# Side-chain replacements in a nanobody against a Leptospira disulfide reductase

The target was a TlpA family protein disulfide reductase from Leptospira.

Target sequence: MNQVRNFCFLLGILTVLSFSSTVSSEEIENVPLYTLSQERKTLYNELPNLGPGDFLILNFTSSFCIPCKEEVPRLLSLVDTWTRSGRSSGKLVLWIVFLEDTRESAQAAAKDLKIGNRAEVLYDTLNTSMRRLRFSGTPTSYVVNGDRQILFKGSGYSEENWNRMLSALGAKR

Starting nanobody sequence: QLQLVESGGGLVQAGGSMRLSCAASRNIDDDAMGWHRQAPGKQRELVAKIIDPRIMYADSVKGRFTISRDNTKNTVYLQMNSLKVEDTAVYYCAADDHKPFDRYWGQGTQVTVSS

Predicted starting complex, target first:
Amino acid sequence: MNQVRNFCFLLGILTVLSFSSTVSSEEIENVPLYTLSQERKTLYNELPNLGPGDFLILNFTSSFCIPCKEEVPRLLSLVDTWTRSGRSSGKLVLWIVFLEDTRESAQAAAKDLKIGNRAEVLYDTLNTSMRRLRFSGTPTSYVVNGDRQILFKGSGYSEENWNRMLSALGAKR
Amino acid sequence: QLQLVESGGGLVQAGGSMRLSCAASRNIDDDAMGWHRQAPGKQRELVAKIIDPRIMYADSVKGRFTISRDNTKNTVYLQMNSLKVEDTAVYYCAADDHKPFDRYWGQGTQVTVSS
């Protein structure tokens, strides 16, 4: 005689919590800057020139910044590689902003770094940028798109921040 | 952690001189050091900045102020000559540390220039 045991298993619904990566789509604030020709230039006047797949790297530096002397040449090399690689579908614009430098000290530092025309060289003697964007030191880099979205913000120069920046650009090491 | 302590402020007549000191709690050989000031109702502004041998001055103080450092004492100085009433402000020492990448401030010292 077979006993039929009715076991009602309560199916515990274990909802697997999907951790959505919290992507900040923070909009970058405008910053007024000056060219070495002493022309006023703002971030918001440049960003509309970026199309889909285009990026602006906004690098805040100083002629007084020791780690920036290593980072800036690497950024220049990235720009050179980007235009030649063929794996990138858009353009990469580089702005190098000298904070708390005069026009003359920014110009001398840009010459020493051999920036040339691979980046827009800008200065912000009063350091309005640090207050507006709420960062606290140099180097600090942003990657932004034409929609003013911050895709990357990194304080300091490190391999970790470098790799995070490359990931935001969709670039491989 | 970096602590900065300013000293040497006070009252001085216009045309006079004053020397500010900023003592750091650690070695500052690799830091960019600076002096900033904030007048009542105004934003803090850079006055002078140094990382040897590079020095920068705000246009308003060129020829009157001198920044210097003594790394054996972990101390930065601001020599202020030919003081004007518009130099009246709280003066802050700043250090740009690259580990972590941040700016550290002192508590400030009051400089008052009377006519």
């Amino acid at each position: 005689m077979n006993q039929v045991r009715n076991f009602c298993f309560l199916l515990g619904i274990l909802t697997v919590l999907s951790f959505s990566s919290t992507v900040s789509s923070e909009e970058i604030e405008n910053v007024p800057l000056y060219t070495l020709s002493q022309e006023r230039k703002t971030l918001y006047n440049e960003l509309p020139n970026l199309g889909p797949g285009d990026f602006l790297i906004l690098n805040f530096t100083s002629s007084f910044c020791i780690p920036c002397k290593e980072e800036v040449p690497r950024l220049l090399s990235l720009v050179d590689t980007w235009t030649r690689s063929g794996r990138s579908s858009g353009k990469l614009v580089l702005w190098i902003v000298f904070l708390e430098d005069t026009r003359e000290s920014a110009q001398a530092a840009a010459k020493d770094l051999k920036i040339g025309n691979r980046a827009e060289v800008l200065y912000d003697t009063l350091n309005t940028s640090m207050r507006r964007l709420r960062f606290s030191g140099t180097p600090t880099s942003y990657v932004v798109n034409g929609d003013r979205q911050i895709l990357f913000k990194g304080s300091g120069y490190s391999e970790e921040n470098w790799n995070r920046m490359l990931s935001a650009l969709g670039a491989k090491r | 952690q970096l602590q900065l302590v300013e000293s040497g402020g006070g009252l001085v007549q216009a045309g006079g001189s004053m020397r500010l000191s900023c003592a750091a709690s650690r070695n500052i050989d690799d830091d960019a050091m600076g002096w900033h000031r904030q007048a009542p109702g105004k934003q803090r502004e850079l006055v002078a900045k140094i990382i040897d041998p590079r020095i920068m001055y705000a246009d308003s103080v060129k020829g009157r102020f001198t920044i210097s450092r003594d790394n054996t004492k972990n101390t930065v100085y601001l020599q202020m000559n030919s003081l004007k009433v518009e130099d009246t402000a709280v003066y802050y020492c700043a250090a740009d540390d690259h580990k972590p990448f941040d700016r550290y401030w002192g508590q400030g010292t009051q400089v008052t220039v009377s006519s």

All structures and binding changes described here were predicted by computation rather than observed.

## The nanobody's binding loops

The first variant changed nanobody alanine 32 to valine in CDR1 and arginine 103 to tyrosine in CDR3 (numbering is sequential along each chain). Neither had assignable contacts, because the starting design could not be placed reliably on the target. Owing to these replacements, the predicted complex weakened. Its placement also remained uncertain, leaving no structural explanation.

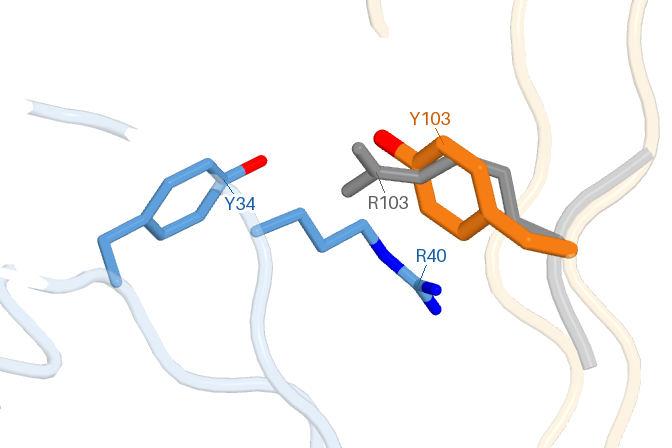
Arginine 103 to tyrosine near target Tyr34 and Arg40, with the old binder laid onto the new pose, the old side chain gray, the new one orange and target residues blue. Dashes in these pictures mark polar contacts in a single prediction; a bond that most other predictions lack is treated as absent in the text.

Again from the starting design, isoleucine 55 to leucine in CDR2 was paired with arginine 103 to asparagine, both at positions without known partners. The pair was expected to weaken the complex. No dependable binding mode emerged, and the two effects could not be separated.

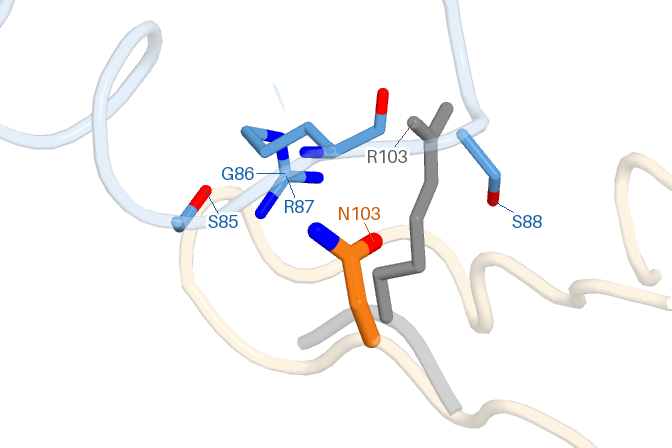
Arginine 103 to asparagine near target Ser85, Gly86, Arg87 and Ser88, with the old binder laid onto the new pose.

Histidine 98 to glutamine altered a CDR3 residue whose contacts were likewise unknown. This variant and the current lead, still the starting design, were predicted to bind about equally. The orientation stayed unresolved, and the replacement was not kept.

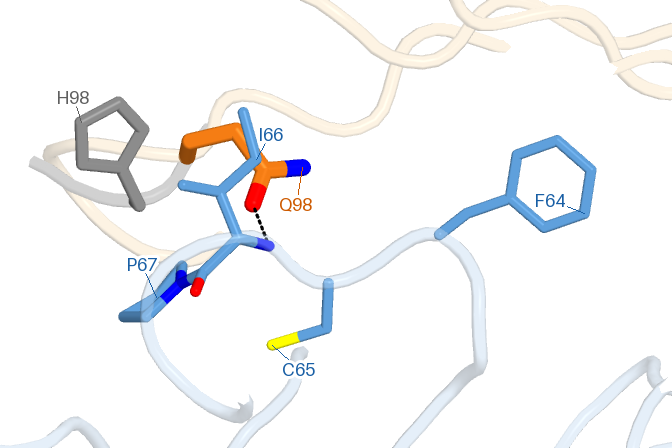
Histidine 98 to glutamine beside target Phe64, Cys65, Ile66 and Pro67.

Arginine 54 to methionine removed a CDR2 charge with no established partner. With this replacement, the modelled complex weakened. Neither structure was certain enough to show why.

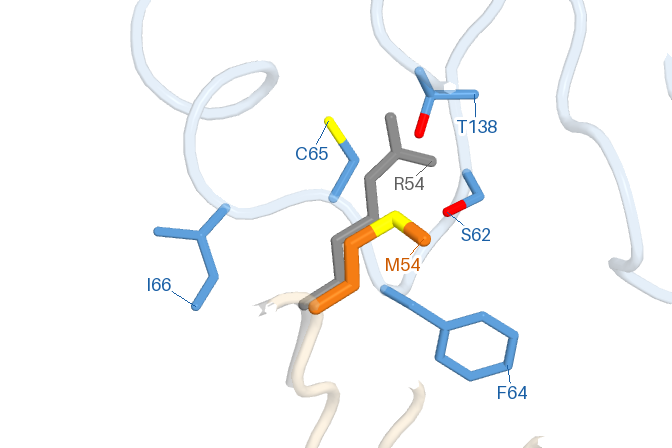
Arginine 54 to methionine near target Ser62, Phe64, Ile66 and Thr138, with the old binder laid onto the new pose.

The next variant combined isoleucine 51 to leucine in CDR2 with proline 100 to glycine in CDR3, again without known prior contacts. These replacements were expected to strengthen the complex, and the variant became the current lead. A credible pose now appeared, with nanobody Leu51 resting against target Phe64 and Ile66, and nanobody Gly100 grazing target Pro67, Thr138 and Pro139. Leucine may have fitted the hydrophobic patch better, and glycine may have freed CDR3 to bend, but neither was tested alone.

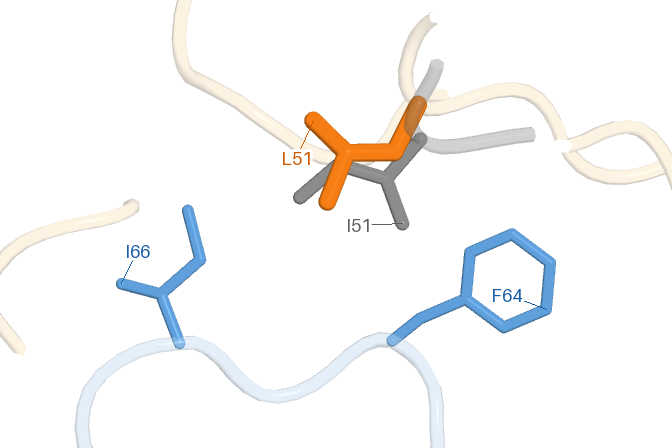
Isoleucine 51 to leucine beside target Phe64 and Ile66.

## The target surface around Phe64, Pro67 and Gly156

Lysine 49 to tyrosine replaced a CDR2 residue that lay against target Phe64 and formed a salt bridge with target Glu100. Compared with the current lead, the variant was predicted to bind far more weakly. It could no longer be placed reliably. Lysine offers both a nonpolar stem and a positive tip, a combination that the bulkier, neutral ring probably could not reproduce.

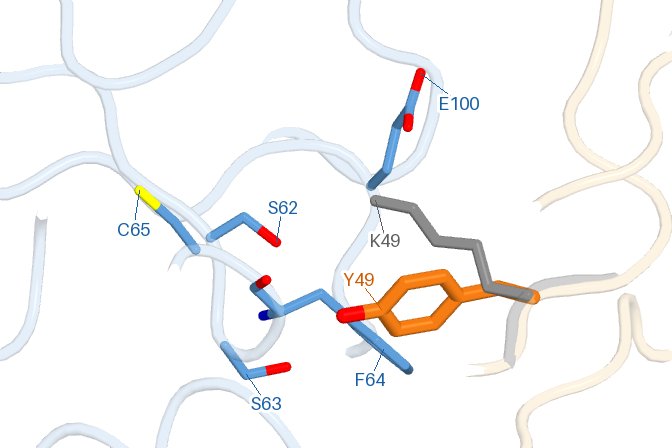
Lysine 49 to tyrosine, laid onto the earlier pose near target Ser62, Phe64 and Glu100.

Phenylalanine 101 to threonine altered a CDR3 residue that contacted target Ser155 and Gly156 and shared a backbone hydrogen bond with target Thr138. The replacement left the predicted complex about as stable as before and was not retained. Threonine still met Ser155 and Gly156, although the Thr138 bond disappeared, as did one from nanobody Arg54 to the backbone of target Ser63. The aromatic ring thus seemed dispensable in this background.

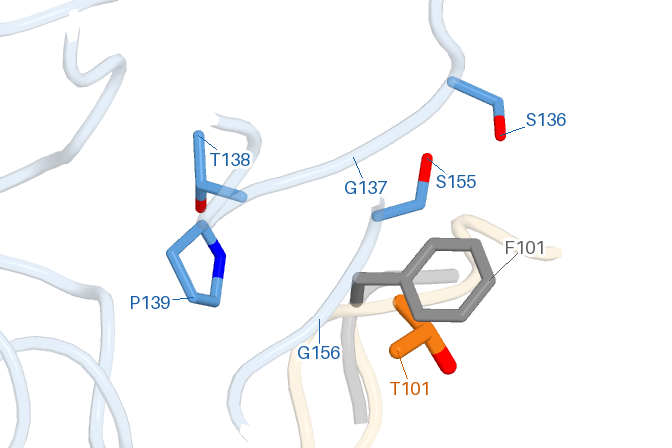
Phenylalanine 101 to threonine near target Thr138, Pro139, Ser155 and Gly156.

Lysine 49 to valine put a short, branched side chain at the position contacting target Phe64 and Glu100. It was expected to weaken the complex greatly. As with tyrosine, the pose became uncertain, suggesting that hydrophobicity could not substitute for lysine's reach and charge.

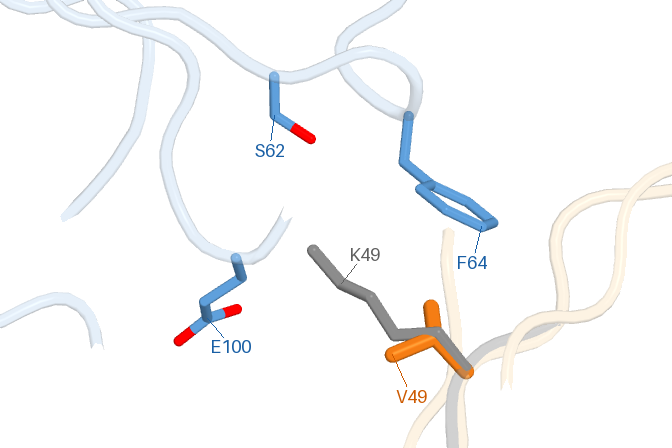
Lysine 49 to valine, laid onto the earlier pose near target Ser62, Phe64 and Glu100.

Histidine 98 to glutamine was then made in the current lead, where the histidine only brushed target Ile66 and Pro67. The variant was predicted to bind far more tightly than that lead and replaced it. Gln98 hydrogen-bonded to the backbone of target Phe64 and Ile66 and packed against Ile66 and Pro67. Nanobody Phe101 lost its backbone bond to target Thr138 but gained contact with target Pro67, Pro139 and Tyr157.

Glutamine's flexible amide, both a donor and an acceptor, probably reached backbone groups that the histidine ring could not. Since the same replacement had been neutral in the starting design, its benefit apparently depended on nanobody Leu51, Gly100 or both.

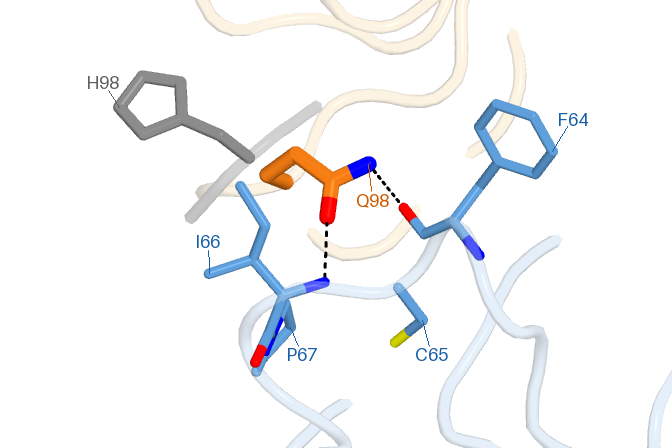
Histidine 98 to glutamine beside target Phe64, Cys65, Ile66 and Pro67.

Methionine 56 to valine shortened another CDR2 residue touching target Phe64. Owing to this replacement, the computed complex weakened. Valine still reached Phe64, but nanobody Arg54 exchanged its hydrogen bond to target Ser63 for simple packing, and nanobody Phe101 lost contact with target Tyr157. Branching close to the backbone may have shifted the surrounding interface.

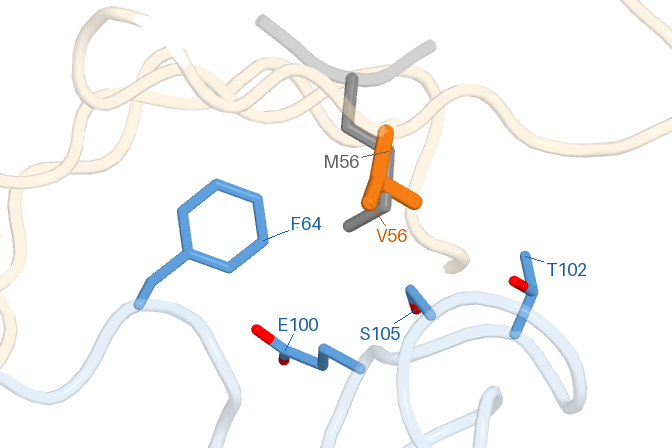
Methionine 56 to valine near target Phe64, Glu100, Thr102 and Ser105.

## The acidic edge at target Glu100 and Asp101

Leucine 51 to phenylalanine was combined with arginine 103 to glutamine. The leucine had covered target Phe64 and Ile66, while the arginine had made a salt bridge with target Glu100 and a backbone hydrogen bond with target Ser136. Together, the replacements were expected to weaken the complex severely. No reliable pose remained, and either crowding by the ring or loss of the charge could have been responsible.

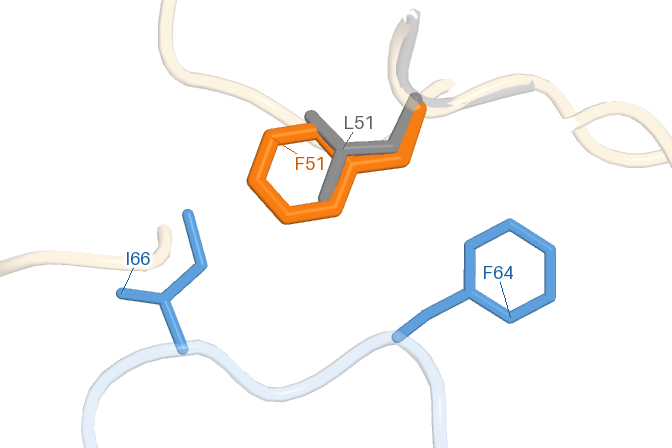
Leucine 51 to phenylalanine, laid onto the earlier pose beside target Phe64 and Ile66.

Alanine 32 to leucine came with arginine 103 to aspartate, altering residues that touched target Phe64 and target Glu100 and Ser136, respectively. Against the current lead, predicted binding was far weaker. The nanobody again lacked a settled orientation. Leucine may have been too large, or aspartate may have repelled Glu100, but the variant did not distinguish these causes.

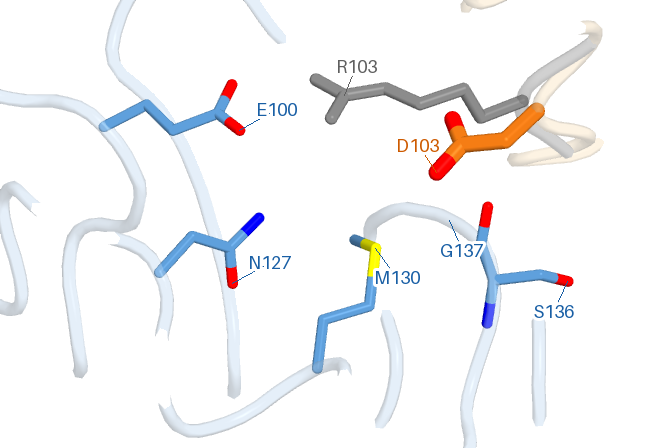
Arginine 103 to aspartate, laid onto the earlier pose near target Glu100, Asn127, Met130 and Ser136.

Arginine 54 to tyrosine was paired with methionine 56 to isoleucine. Both original residues lay against target Phe64, and the arginine also hydrogen-bonded to target Ser63 and formed a salt bridge with target Asp101. With these replacements, the modelled complex weakened sharply. New contacts could not be assigned, although the lost charge and the branching at position 56 were both plausible contributors.

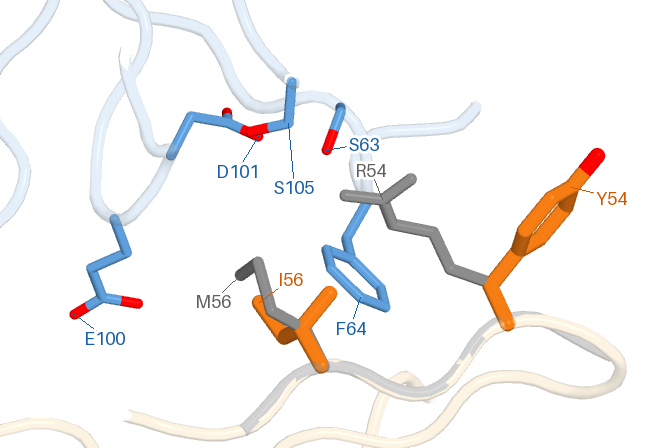
Methionine 56 to isoleucine and arginine 54 to tyrosine, laid onto the earlier pose near target Ser63, Phe64 and Asp101.

Lysine 49 to glutamate reversed the charge beside target Phe64 and Glu100, while aspartate 102 to threonine altered a CDR3 residue hydrogen-bonded to target Ser136. The pair was expected to leave binding about unchanged and was not carried forward. The nanobody, however, adopted a different pose, in which its Glu49 hydrogen-bonded to target Tyr34 and its Thr102 had no persistent partner. The result therefore did not show that the original interface tolerated an acid at position 49.

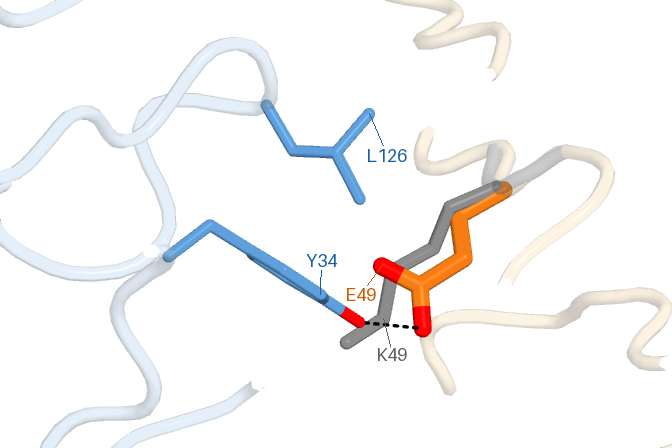
Lysine 49 to glutamate near target Tyr34 and Leu126, with the old binder laid onto the new pose.

Methionine 56 to arginine introduced a charge where methionine had leaned on target Phe64. Variant and current lead were predicted to bind similarly, so methionine stayed. Arg56 preserved the packing and added a hydrogen bond to target Ser63 and a salt bridge with target Asp101. Meanwhile, nanobody Arg54 lost its own Ser63 bond and came near the positively charged target Lys69, so the gains and losses probably cancelled.

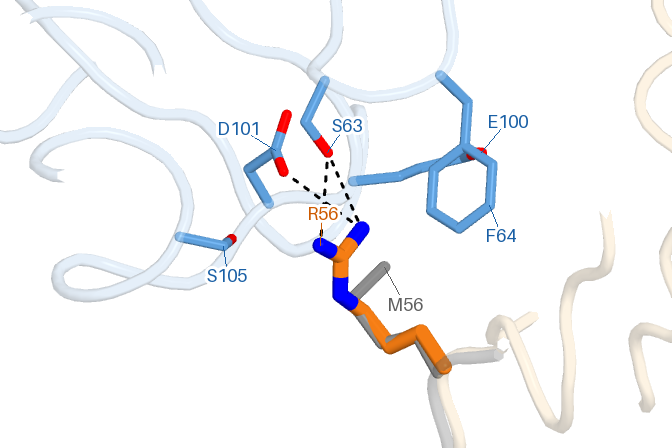
Methionine 56 to arginine near target Ser63, Phe64, Glu100 and Asp101.

Arginine 54 to serine, made alone, shortened the side chain engaging target Ser63, Phe64 and Asp101. As a result, the predicted complex weakened greatly. Serine still touched Phe64 but made neither the hydrogen bond nor the salt bridge. Nanobody Ala32 also lost contact with Phe64, while nanobody Met56 gained contact with target Thr102. Arginine's long polar reach thus appeared to anchor CDR2, consistent with the earlier losses in variants carrying methionine or tyrosine here.

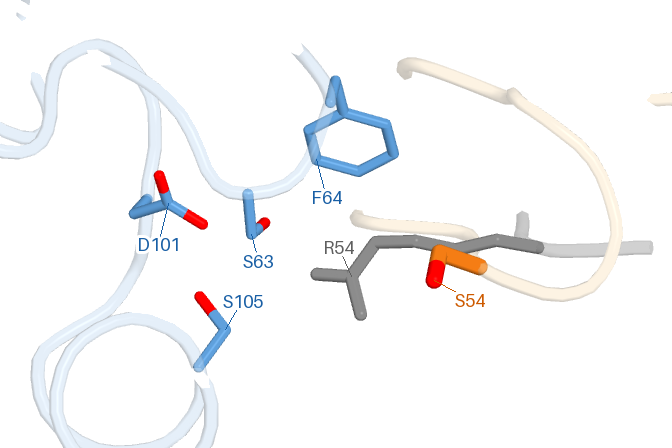
Arginine 54 to serine near target Ser63, Phe64, Asp101 and Ser105.

## The target surface at Pro139 and Tyr157

Phenylalanine 101 to methionine changed the residue nestled against target Pro67, Pro139, Gly156 and Tyr157. This replacement was expected to strengthen the complex, and it was kept. Methionine touched the same residues, so the contacts alone did not explain the gain. Its flexible nonpolar chain may have followed the surface more closely than a rigid ring or the short threonine tried in an earlier lead.

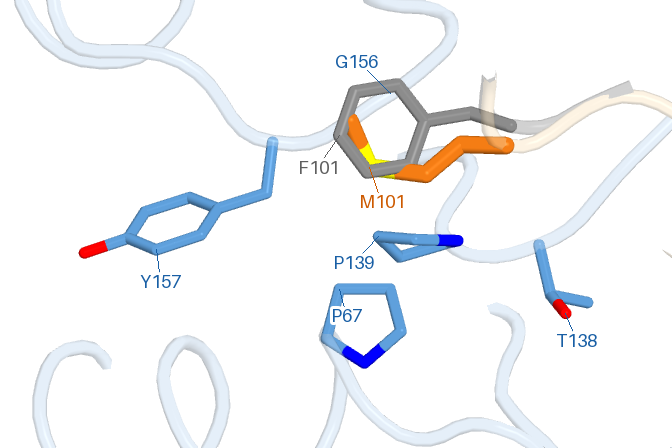
Phenylalanine 101 to methionine among target Pro67, Thr138, Pro139, Gly156 and Tyr157.

## The interface as a whole

The best design carried isoleucine 51 to leucine, histidine 98 to glutamine, proline 100 to glycine and phenylalanine 101 to methionine. It had a confidently modelled interface and was predicted to bind far better than the starting nanobody.

Final sequence: QLQLVESGGGLVQAGGSMRLSCAASRNIDDDAMGWHRQAPGKQRELVAKILDPRIMYADSVKGRFTISRDNTKNTVYLQMNSLKVEDTAVYYCAADDQKGMDRYWGQGTQVTVSS

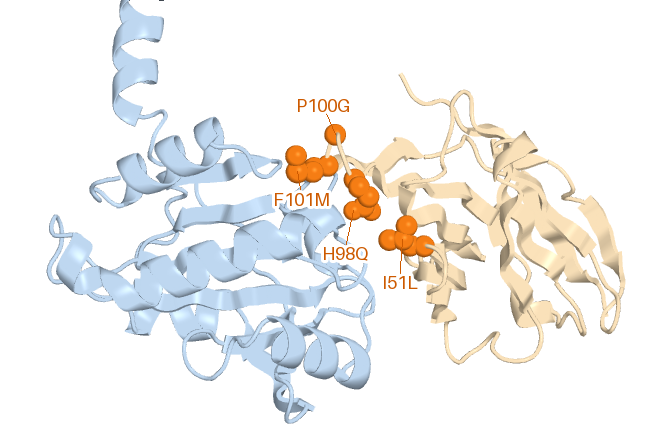
The final complex, with the target pale blue, the nanobody pale orange and side chains differing from the start as orange spheres.

The predictions favored surrounding target Phe64 with a small residue at nanobody position 32, leucine at 51 and a long side chain, methionine or arginine, at 56. Beside these, long positive side chains at 49 and 54 combined packing on that ring with salt bridges to target Glu100 and Asp101, respectively. In CDR3, they favored glutamine at 98 to bond with the target backbone, glycine at 100 (tested only with Leu51) and flexible, nonpolar methionine at 101. Nanobody Asp102 and Arg103 bonded to target Ser136, and Arg103 also paired with target Glu100, although neither was varied alone.

For this pose, the predictions argued against removing the positive charge at nanobody position 49 or 54 and against placing valine at 56. Less certainly, because the replacements came in pairs, they also disfavored enlarging position 32 or 51 and giving up arginine at 103.